Fitting a helical minibinder to ribosomal RNA large subunit methyltransferase H

A surface that mixes oily side chains, exposed backbone and charged groups poses a chemical problem: a partner must cover the nonpolar parts while compensating any polar group it strips of water. Here that surface belongs to ribosomal RNA large subunit methyltransferase H from Mycoplasmatota, and the partner is a 76-residue minibinder. Nothing is assayed; every structure and every effect on binding is a model's prediction.

Target sequence: MAVTLLSVGKLKENYLREGVAEYAKRLAKFCTFDSIEVADVKIPDDPSPAEAAKVLETEGAAILARLPKNTLVIALAVEGGPLSSPAFADLIGEAANRGTSRICFVIGGSLGLSEAVKHASDRLLSFSPMTFPHQLMRLLFIEQLYRAFTILHHQTYHK

Starting binder: GKLEEIKEEIYEAIERAREVEEGSEEYKDISSEFRNLLDELIPEVSPDELGEVALEILEYMEEVFDRKREEARRRQ

Folding the sequences together gives this model.
Amino acid sequence: MAVTLLSVGKLKENYLREGVAEYAKRLAKFCTFDSIEVADVKIPDDPSPAEAAKVLETEGAAILARLPKNTLVIALAVEGGPLSSPAFADLIGEAANRGTSRICFVIGGSLGLSEAVKHASDRLLSFSPMTFPHQLMRLLFIEQLYRAFTILHHQTYHK
Amino acid sequence: GKLEEIKEEIYEAIERAREVEEGSEEYKDISSEFRNLLDELIPEVSPDELGEVALEILEYMEEVFDRKREEARRRQ
């Protein structure tokens, strides 16, 4: 199974980059994991609805241009179905059982995802009941992905 | 310290979110407060520790919301 994380923006802090790299290394025994970054758009202070829409549209176009083909696309959005760690593991396991070989997860910037990206996605998932800042979300996502694989393979990690 | 005060506010926001219906306006307000508190937390934590702190918060939130779902099942 190949898993791609498509995200908006670069990780600003070295420890975040190192943390993500460590989990990517751990994931190698379970799947082929890679990540794709698209440029974020600078957001004005207290953006108007029109300014916010333009940011979302620009970031959305960049995401759509980089979506891999022949891949199950799952966008992370607050309006998506909620997902516990065991339920996330079940989602991955069931996709593999159906013969899905490629999954792409999409994390938006600080304003979230455009409607165009959501419509292009096969599924929307809510990863936590309350949204973390997008920089932290990348680290938390890859940790949760690793946890899901340890559950599927019956390995002890965290309870 | 300032760091511990922000962490306490985060944990309290998580507990308050447990008490309200998901999708309600009150829940959305608490979720916004939670995100703002995390933005305040980031500059107060050393770069070496931020990942651990964020994971600790996620684990606590998952535990709190697991208790919430368990209680809802018992009422039905």
């Amino acid at each position: 199974m190949a898993v791609t994380l498509l995200s908006v923006g670069k990780l600003k802090e070295n420890y975040l980059r190192e943390g993500v790299a460590e989990y990517a290394k751990r994931l190698a025994k379970f799947c082929t994991f890679d990540s794709i970054e698209v440029a974020d758009v600078k957001i004005p202070d207290d953006p108007s609805p029109a300014e916010a829409a333009k940011v979302l549209e620009t970031e959305g176009a960049a995401i759509l241009a980089r979506l891999p083909k022949n891949t199950l696309v799952i966008a992370l959005a607050v309006e998506g179905g909620p997902l516990s760690s065991p339920a996330f593991a079940d989602l991955i396991g069931e996709a593999a059982n159906r013969g899905t070989s490629r999954i792409c997860f999409v994390i938006g910037g600080s304003l979230g995802l455009s409607e165009a990206v959501k419509h292009a996605s096969d599924r929307l998932l809510s990863f936590s009941p309350m949204t973390f800042p997008h920089q932290l979300m990348r680290l938390l996502f890859i940790e949760q992905l690793y946890r899901a694989f340890t559950i599927l393979h019956h390995q002890t990690y965290h309870k | 310290g300032k760091l511990e005060e922000i962490k306490e506010e985060i944990y309290e926001a998580i507990e308050r979110a447990r008490e309200v219906e998901e999708g309600s306006e009150e829940y959305k307000d608490i979720s916004s407060e939670f995100r703002n508190l995390l933005d305040e937390l980031i500059p107060e934590v050393s770069p070496d520790e931020l990942g651990e702190v964020a994971l600790e918060i996620l684990e606590y939130m998952e535990e709190v919301f697991d208790r919430k779902r368990e209680e809802a099942r018992r009422r039905q």

At the start, binder Ile14, Ala17, Phe34, Leu38, Met61 and Phe65 gather around the target loop from Pro129 to Pro133. The binder's third helix also runs across the target's helical residues Tyr15, Leu136, Leu140, Glu143, Gln144 and Arg147. Each round makes one or more swaps in the reference, the best binder so far, and is judged against it.

Round 1 evaluates p.Leu50Met + p.Leu58Tyr for its effect on binding, and the predicted call is neutral. On the third helix, Met50 keeps the leucine's contacts with target Tyr15 and Leu136. Binder Tyr58 still lies against target Phe132, Leu140 and Gln144 and adds a hydrogen bond to the Phe127 backbone. The pair brings no net gain despite that bond, so the starting binder remains the reference.

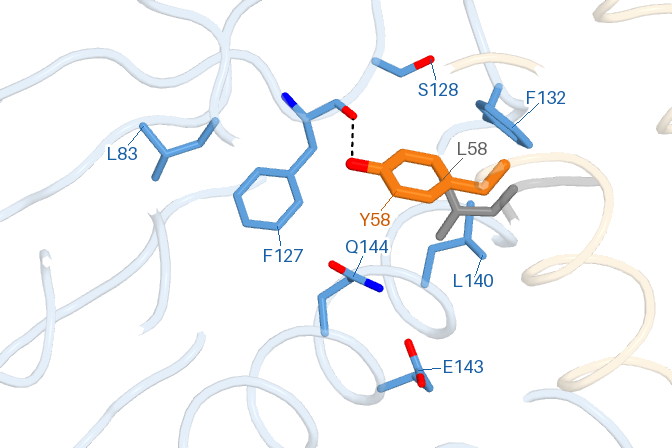
The p.Leu58Tyr swap near target Phe127, Phe132 and Gln144, with the old side chain gray, the new one orange and target residues blue. Dashes in these pictures mark polar contacts in a single prediction; a bond that most other predictions lack is treated as absent in the text.

In round 2's p.Pro47Leu variant, the modelled interaction is weakened. Proline, at the start of the third helix, rests on target Tyr15; with leucine, the binder cannot be placed reliably. The rigid ring may shape the helix entrance as well as supply a contact, and it is retained.

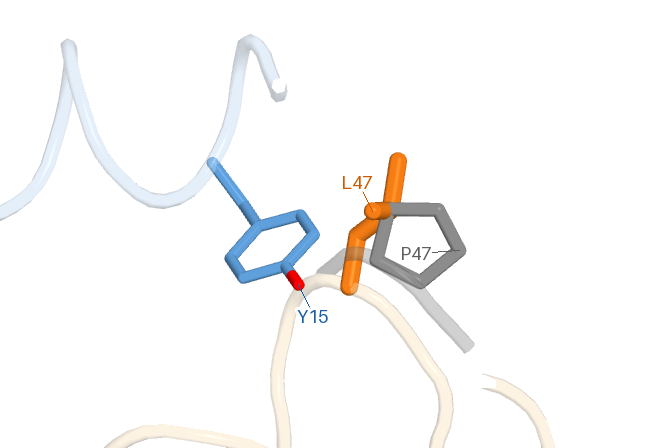
The p.Pro47Leu swap beside target Tyr15.

Round 3 evaluates p.Phe65Ala, which is predicted to hurt binding. Farther along the third helix, Phe65 covers target Pro129, and the alanine variant yields no trustworthy arrangement. Aromatic faces pair well with proline rings, and a methyl group probably cannot reach far enough to substitute. Phenylalanine stays.

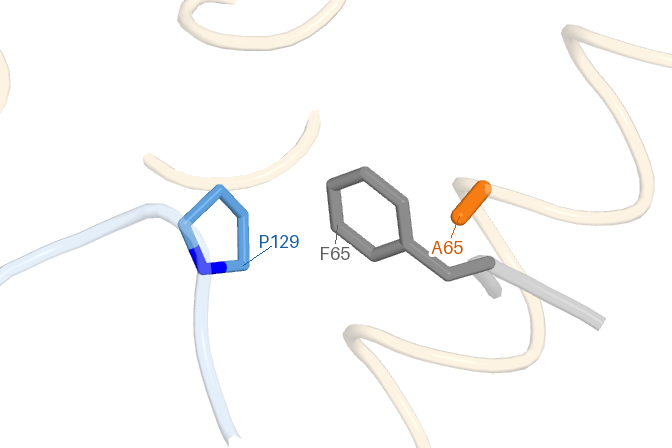
The p.Phe65Ala swap beside target Pro129.

Round 4 tests p.Glu62Gln, and the computed call is favorable. The third-helix glutamate only grazes target Gln144, whereas glutamine hydrogen-bonds to the target's Phe127 backbone, and binder Leu58 gains contact with target Ser128. An amide can donate a hydrogen bond and is cheaper to bury than a carboxylate, which may explain the gain. This variant becomes the reference.

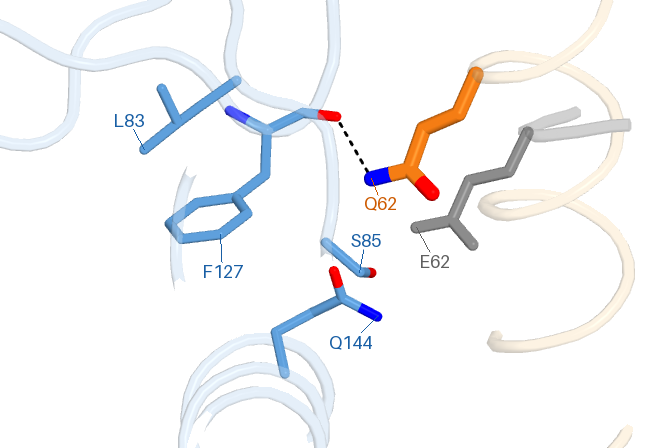
The p.Glu62Gln swap with target Leu83, Ser85, Phe127 and Gln144.

In round 5's p.Ala54Leu variant, the predicted interaction is weakened. The third-helix alanine sits lightly against target Phe132, Leu136 and Leu140. Leucine presses on target Leu136, but binder Leu50 loses its hold on that same residue, suggesting that the added bulk displaces a neighbor. The swap is dropped.

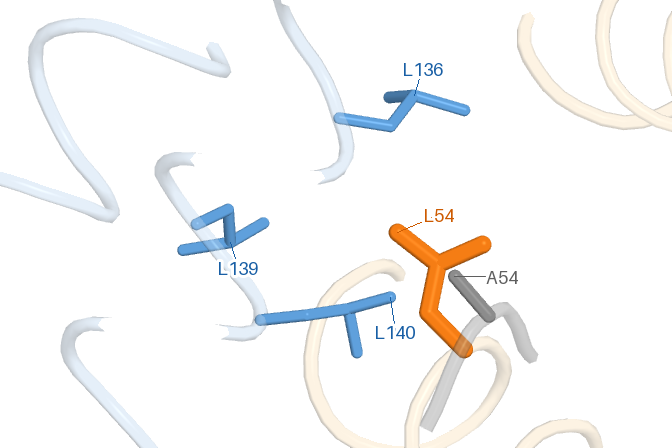
The p.Ala54Leu swap among target Leu136, Leu139 and Leu140.

Round 6 examines p.Met61Tyr, which is expected to hurt binding severely. Met61 reaches from the third helix to target Pro129, Met130 and Phe132; with tyrosine, no dependable complex emerges. A flexible chain can plausibly follow the contour of this loop where a broad, rigid ring cannot. The reference stands.

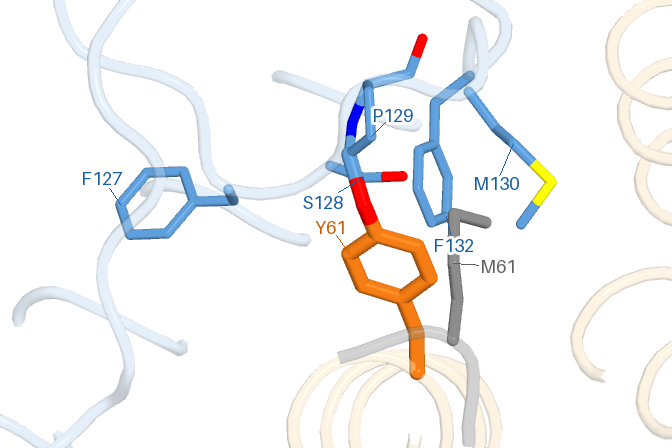
The p.Met61Tyr swap at target Pro129, Met130 and Phe132.

Round 7 assesses p.Tyr11Leu + p.Asp39Phe + p.Gln62Lys, and the predicted call is unfavorable. Binder position 11, on the first helix, has no lasting target contact in either form, while Phe39 on the second firms up a marginal contact with target Pro133. Binder Lys62 bonds to target Gln144 in place of the Phe127 backbone. That exchange could be the cost, but the swaps are not separated, and none is kept.

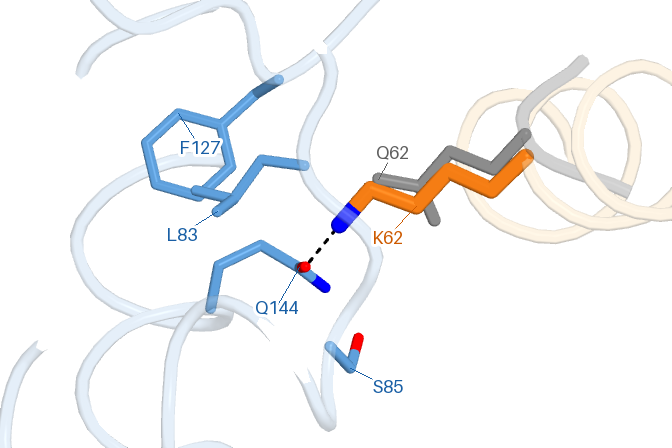
The p.Gln62Lys swap near target Phe127 and Gln144.

In round 8's p.Leu55Tyr + p.Leu58Lys variant, the modelled interaction is strengthened. On the third helix, position 55 shifts from target Leu140 and Glu143 to Glu143 and Arg147, charged residues that may suit a polar aromatic ring. Binder Lys58 keeps contact with target Phe127, Phe132 and Leu140 while hydrogen-bonding to Ser85 and Gln144. Its hydrocarbon stem seems to do leucine's work while its tip finds polar partners. Both swaps enter the reference and share the credit.

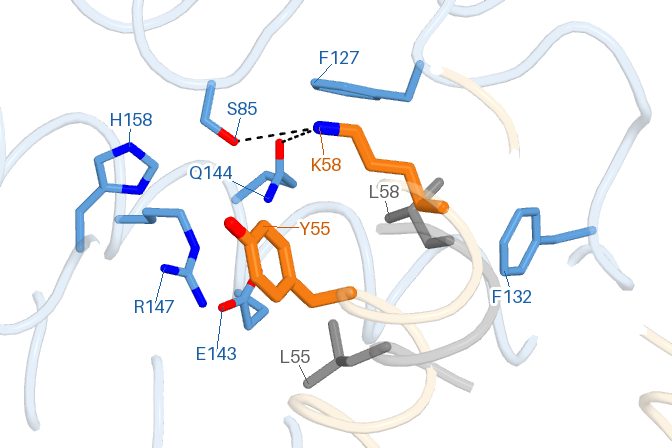
The p.Leu55Tyr + p.Leu58Lys swaps with target Ser85, Phe132, Glu143, Gln144 and Arg147.

Round 9 evaluates p.Arg35Glu + p.Ala54Gln, which greatly hurts predicted binding. Arg35, on the second helix, spans target Thr131, Phe132 and Pro133; the shorter glutamate reaches only Pro133. Binder Gln54 bonds to the target's Leu136 backbone, yet binder Leu50 again loses that residue, and binder Tyr27 and Ser31 lose their packing against target Met130. Both poorer loop coverage and crowding may contribute, and neither swap is retained.

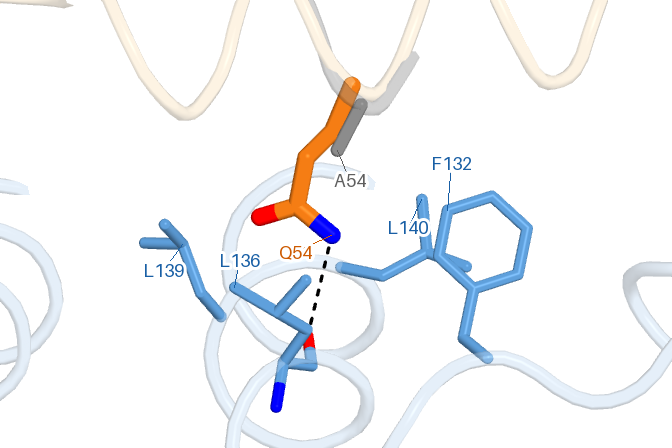
The p.Ala54Gln swap among target Phe132, Leu136, Leu139 and Leu140.

Round 10 tests p.Lys58Glu + p.Met61Leu + p.Phe65Leu, and the computed call is strongly unfavorable. The original side chains bond to target Ser85 and Gln144 and cover its loop from Ser128 to Met130. The variant has no reliable placement, so the charge reversal cannot be weighed against the two changes of shape. The reference is unchanged.

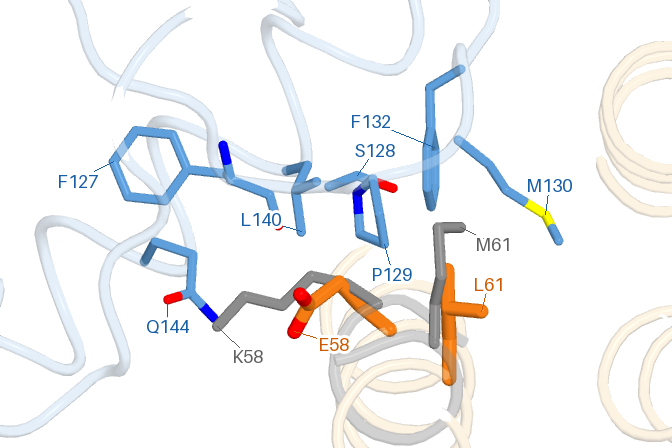
The p.Lys58Glu + p.Met61Leu swaps near target Phe127, Pro129, Met130 and Gln144.

In round 11's p.Met61Tyr + p.Phe65Val variant, the predicted interaction is greatly weakened. Both original residues lie on target Pro129, and without them the binder's position is uncertain. Tyrosine at binder position 61 is very damaging alone in round 6, so it may account for much of this loss. The pair is discarded.

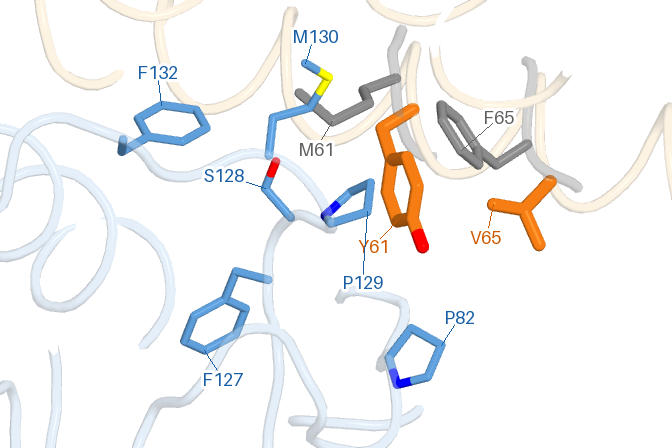
The p.Met61Tyr + p.Phe65Val swaps around target Ser128, Pro129 and Met130.

Round 12 examines p.Tyr55Met, which is predicted to hurt binding. Methionine only brushes target Glu143 and Arg147, where the ring sits firmly. Binder Lys58 also loses its hydrogen bonds to target Ser85 and Gln144, and binder Gln62 loses one to the target's Leu83 backbone. Tyrosine appears to steady the polar contacts farther along its helix, and it stays.

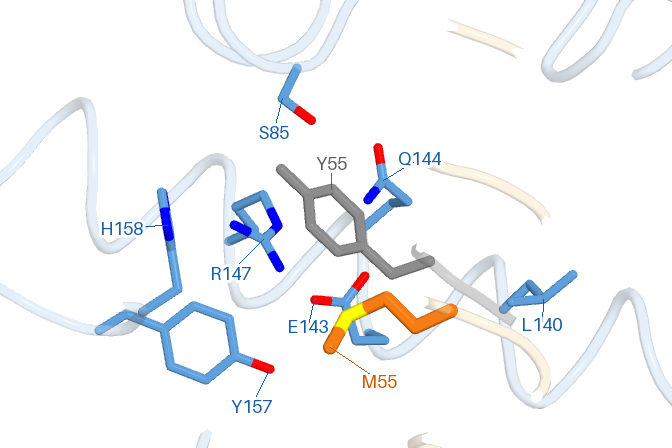
The p.Tyr55Met swap with target Leu140, Glu143 and Arg147.

Round 13 assesses p.Glu59Ala, and the predicted call is neutral. This third-helix glutamate forms a salt bridge with target Arg147 in the starting binder, but by now merely skims target Ser85, and alanine makes no steady contact. Nearby hydrogen bonds shift or disappear, including those from binder Gln62 to the target backbone, at no evident net cost. The reference keeps its glutamate, although it seems dispensable.

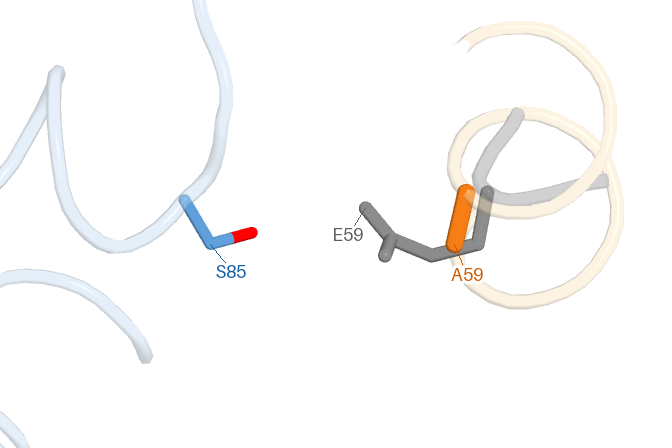
The p.Glu59Ala swap beside target Ser85.

In round 14's p.Tyr27Phe + p.Ser31Asn + p.Gly51Ala variant, the modelled interaction is strengthened. On the second helix, Phe27 gives up tyrosine's hydrogen bond to the target's Pro129 backbone, while Asn31 keeps contact with target Met130 and bonds to both the backbone and side chain of Thr131. On the third, Ala51 settles against target Tyr23, Leu139 and Glu143, which glycine scarcely reaches; alanine also favors a helix. These gains plausibly outweigh the lost bond, though their shares are unknown. All three swaps join the reference.

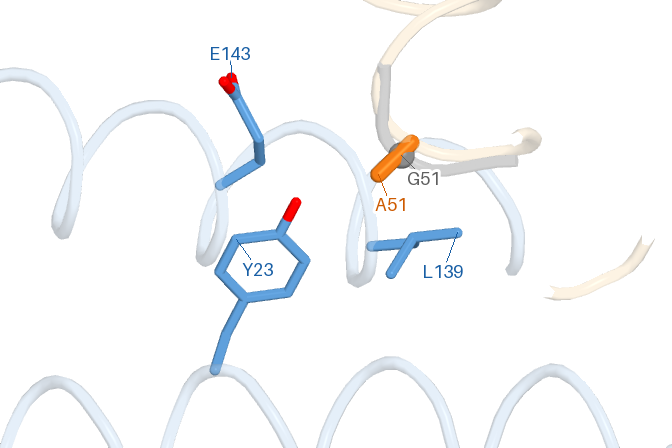
The p.Gly51Ala swap among target Tyr23, Leu139 and Glu143.

Round 15 evaluates p.Asp39Tyr, which neither helps nor hurts predicted binding. Tyrosine lies against target Pro133, which the second-helix aspartate hardly meets. As with phenylalanine here in round 7, the added contact comes with no improvement, and the contacts do not show why. Aspartate remains.

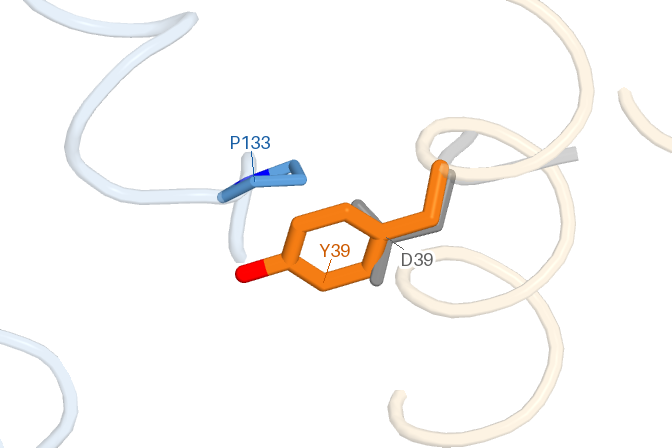
The p.Asp39Tyr swap beside target Pro133.

Round 16 tests p.Ala54Gly + p.Arg69Met, and the computed call is neutral. Glycine gives up alanine's contact with target Leu136, and Met69, late in the third helix, loses a faint touch on target Pro82. Binder Lys58 trades its bond to target Ser85 for bonds to the Leu83 and Phe127 backbone. Shrinking binder position 54 seems better tolerated than enlarging it, but the reference stands.

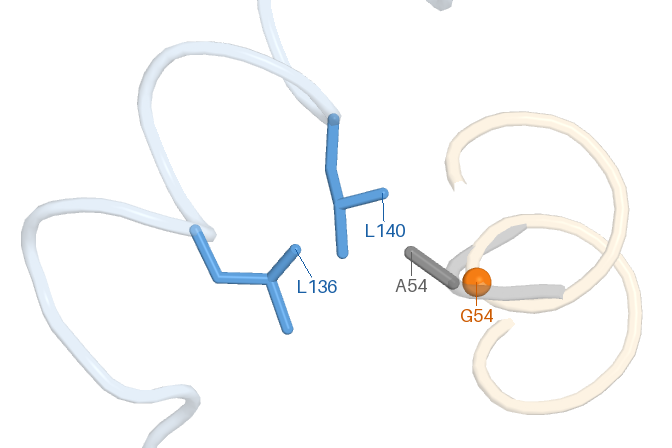
The p.Ala54Gly swap near target Leu136 and Leu140.

In round 17's p.Ile42Ala variant, the predicted interaction is strengthened. Near the end of the second helix, isoleucine touches target Tyr15 and Leu136, while alanine keeps only Tyr15. Binder Asn31 and Ala54 lose some packing too, but binder Arg35 gains a hydrogen bond to target Thr131 and contact with Phe132 and Pro133. Removing bulk may let the helix seat better against the loop. The swap is kept.

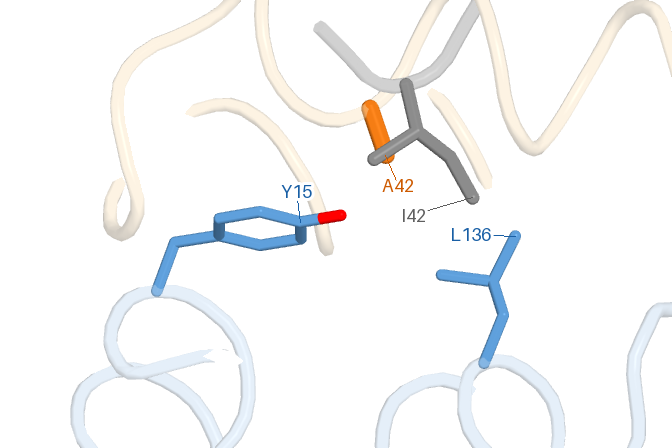
The p.Ile42Ala swap near target Tyr15 and Leu136.

The best design overall carries p.Tyr27Phe + p.Ser31Asn + p.Ile42Ala + p.Gly51Ala + p.Leu55Tyr + p.Leu58Lys + p.Glu62Gln. It is predicted to bind far better than the start, with a confidently modelled interface.

Final binder: GKLEEIKEEIYEAIERAREVEEGSEEFKDINSEFRNLLDELAPEVSPDELAEVAYEIKEYMQEVFDRKREEARRRQ

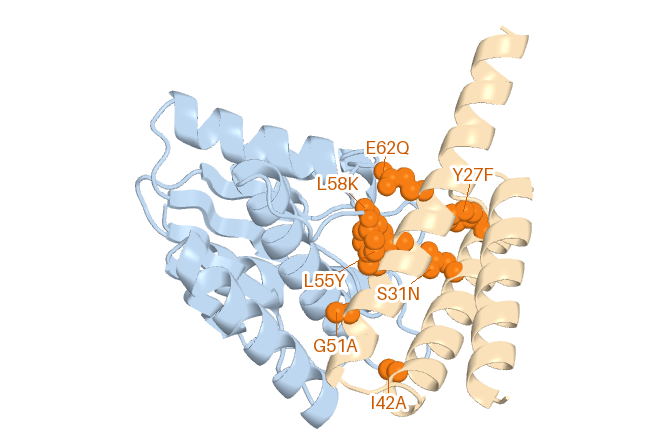
The whole final complex, with the target pale blue, the binder pale orange and side chains that differ from the start as orange spheres.

The predictions favor a binder that wraps the target's Pro129 to Pro133 loop in nonpolar side chains, notably a flexible methionine at binder position 61 and an aromatic ring at 65, supported by the unvaried Ile14, Ala17, Phe34 and Leu38. Binder Asn31 and Arg35 supply hydrogen bonds to target Thr131. Against the target's helices, the favored binder has proline at 47 on target Tyr15, tyrosine at 55 across target Glu143 and Arg147, and lysine at 58 reaching over nonpolar surface to target Gln144. Glutamine is preferred to glutamate at binder position 62, although its backbone bond does not persist in the final model.

Where the helices approach closely, the predictions favor small residues, with alanine at binder positions 42, 51 and 54. They disfavor bulk at 54, tyrosine at 61, leucine at 47, methionine at 55 and loss of the ring at 65, and they give no reward for a ring at 39. On this target, a new contact is expected to help chiefly when the surrounding side chains stay well seated.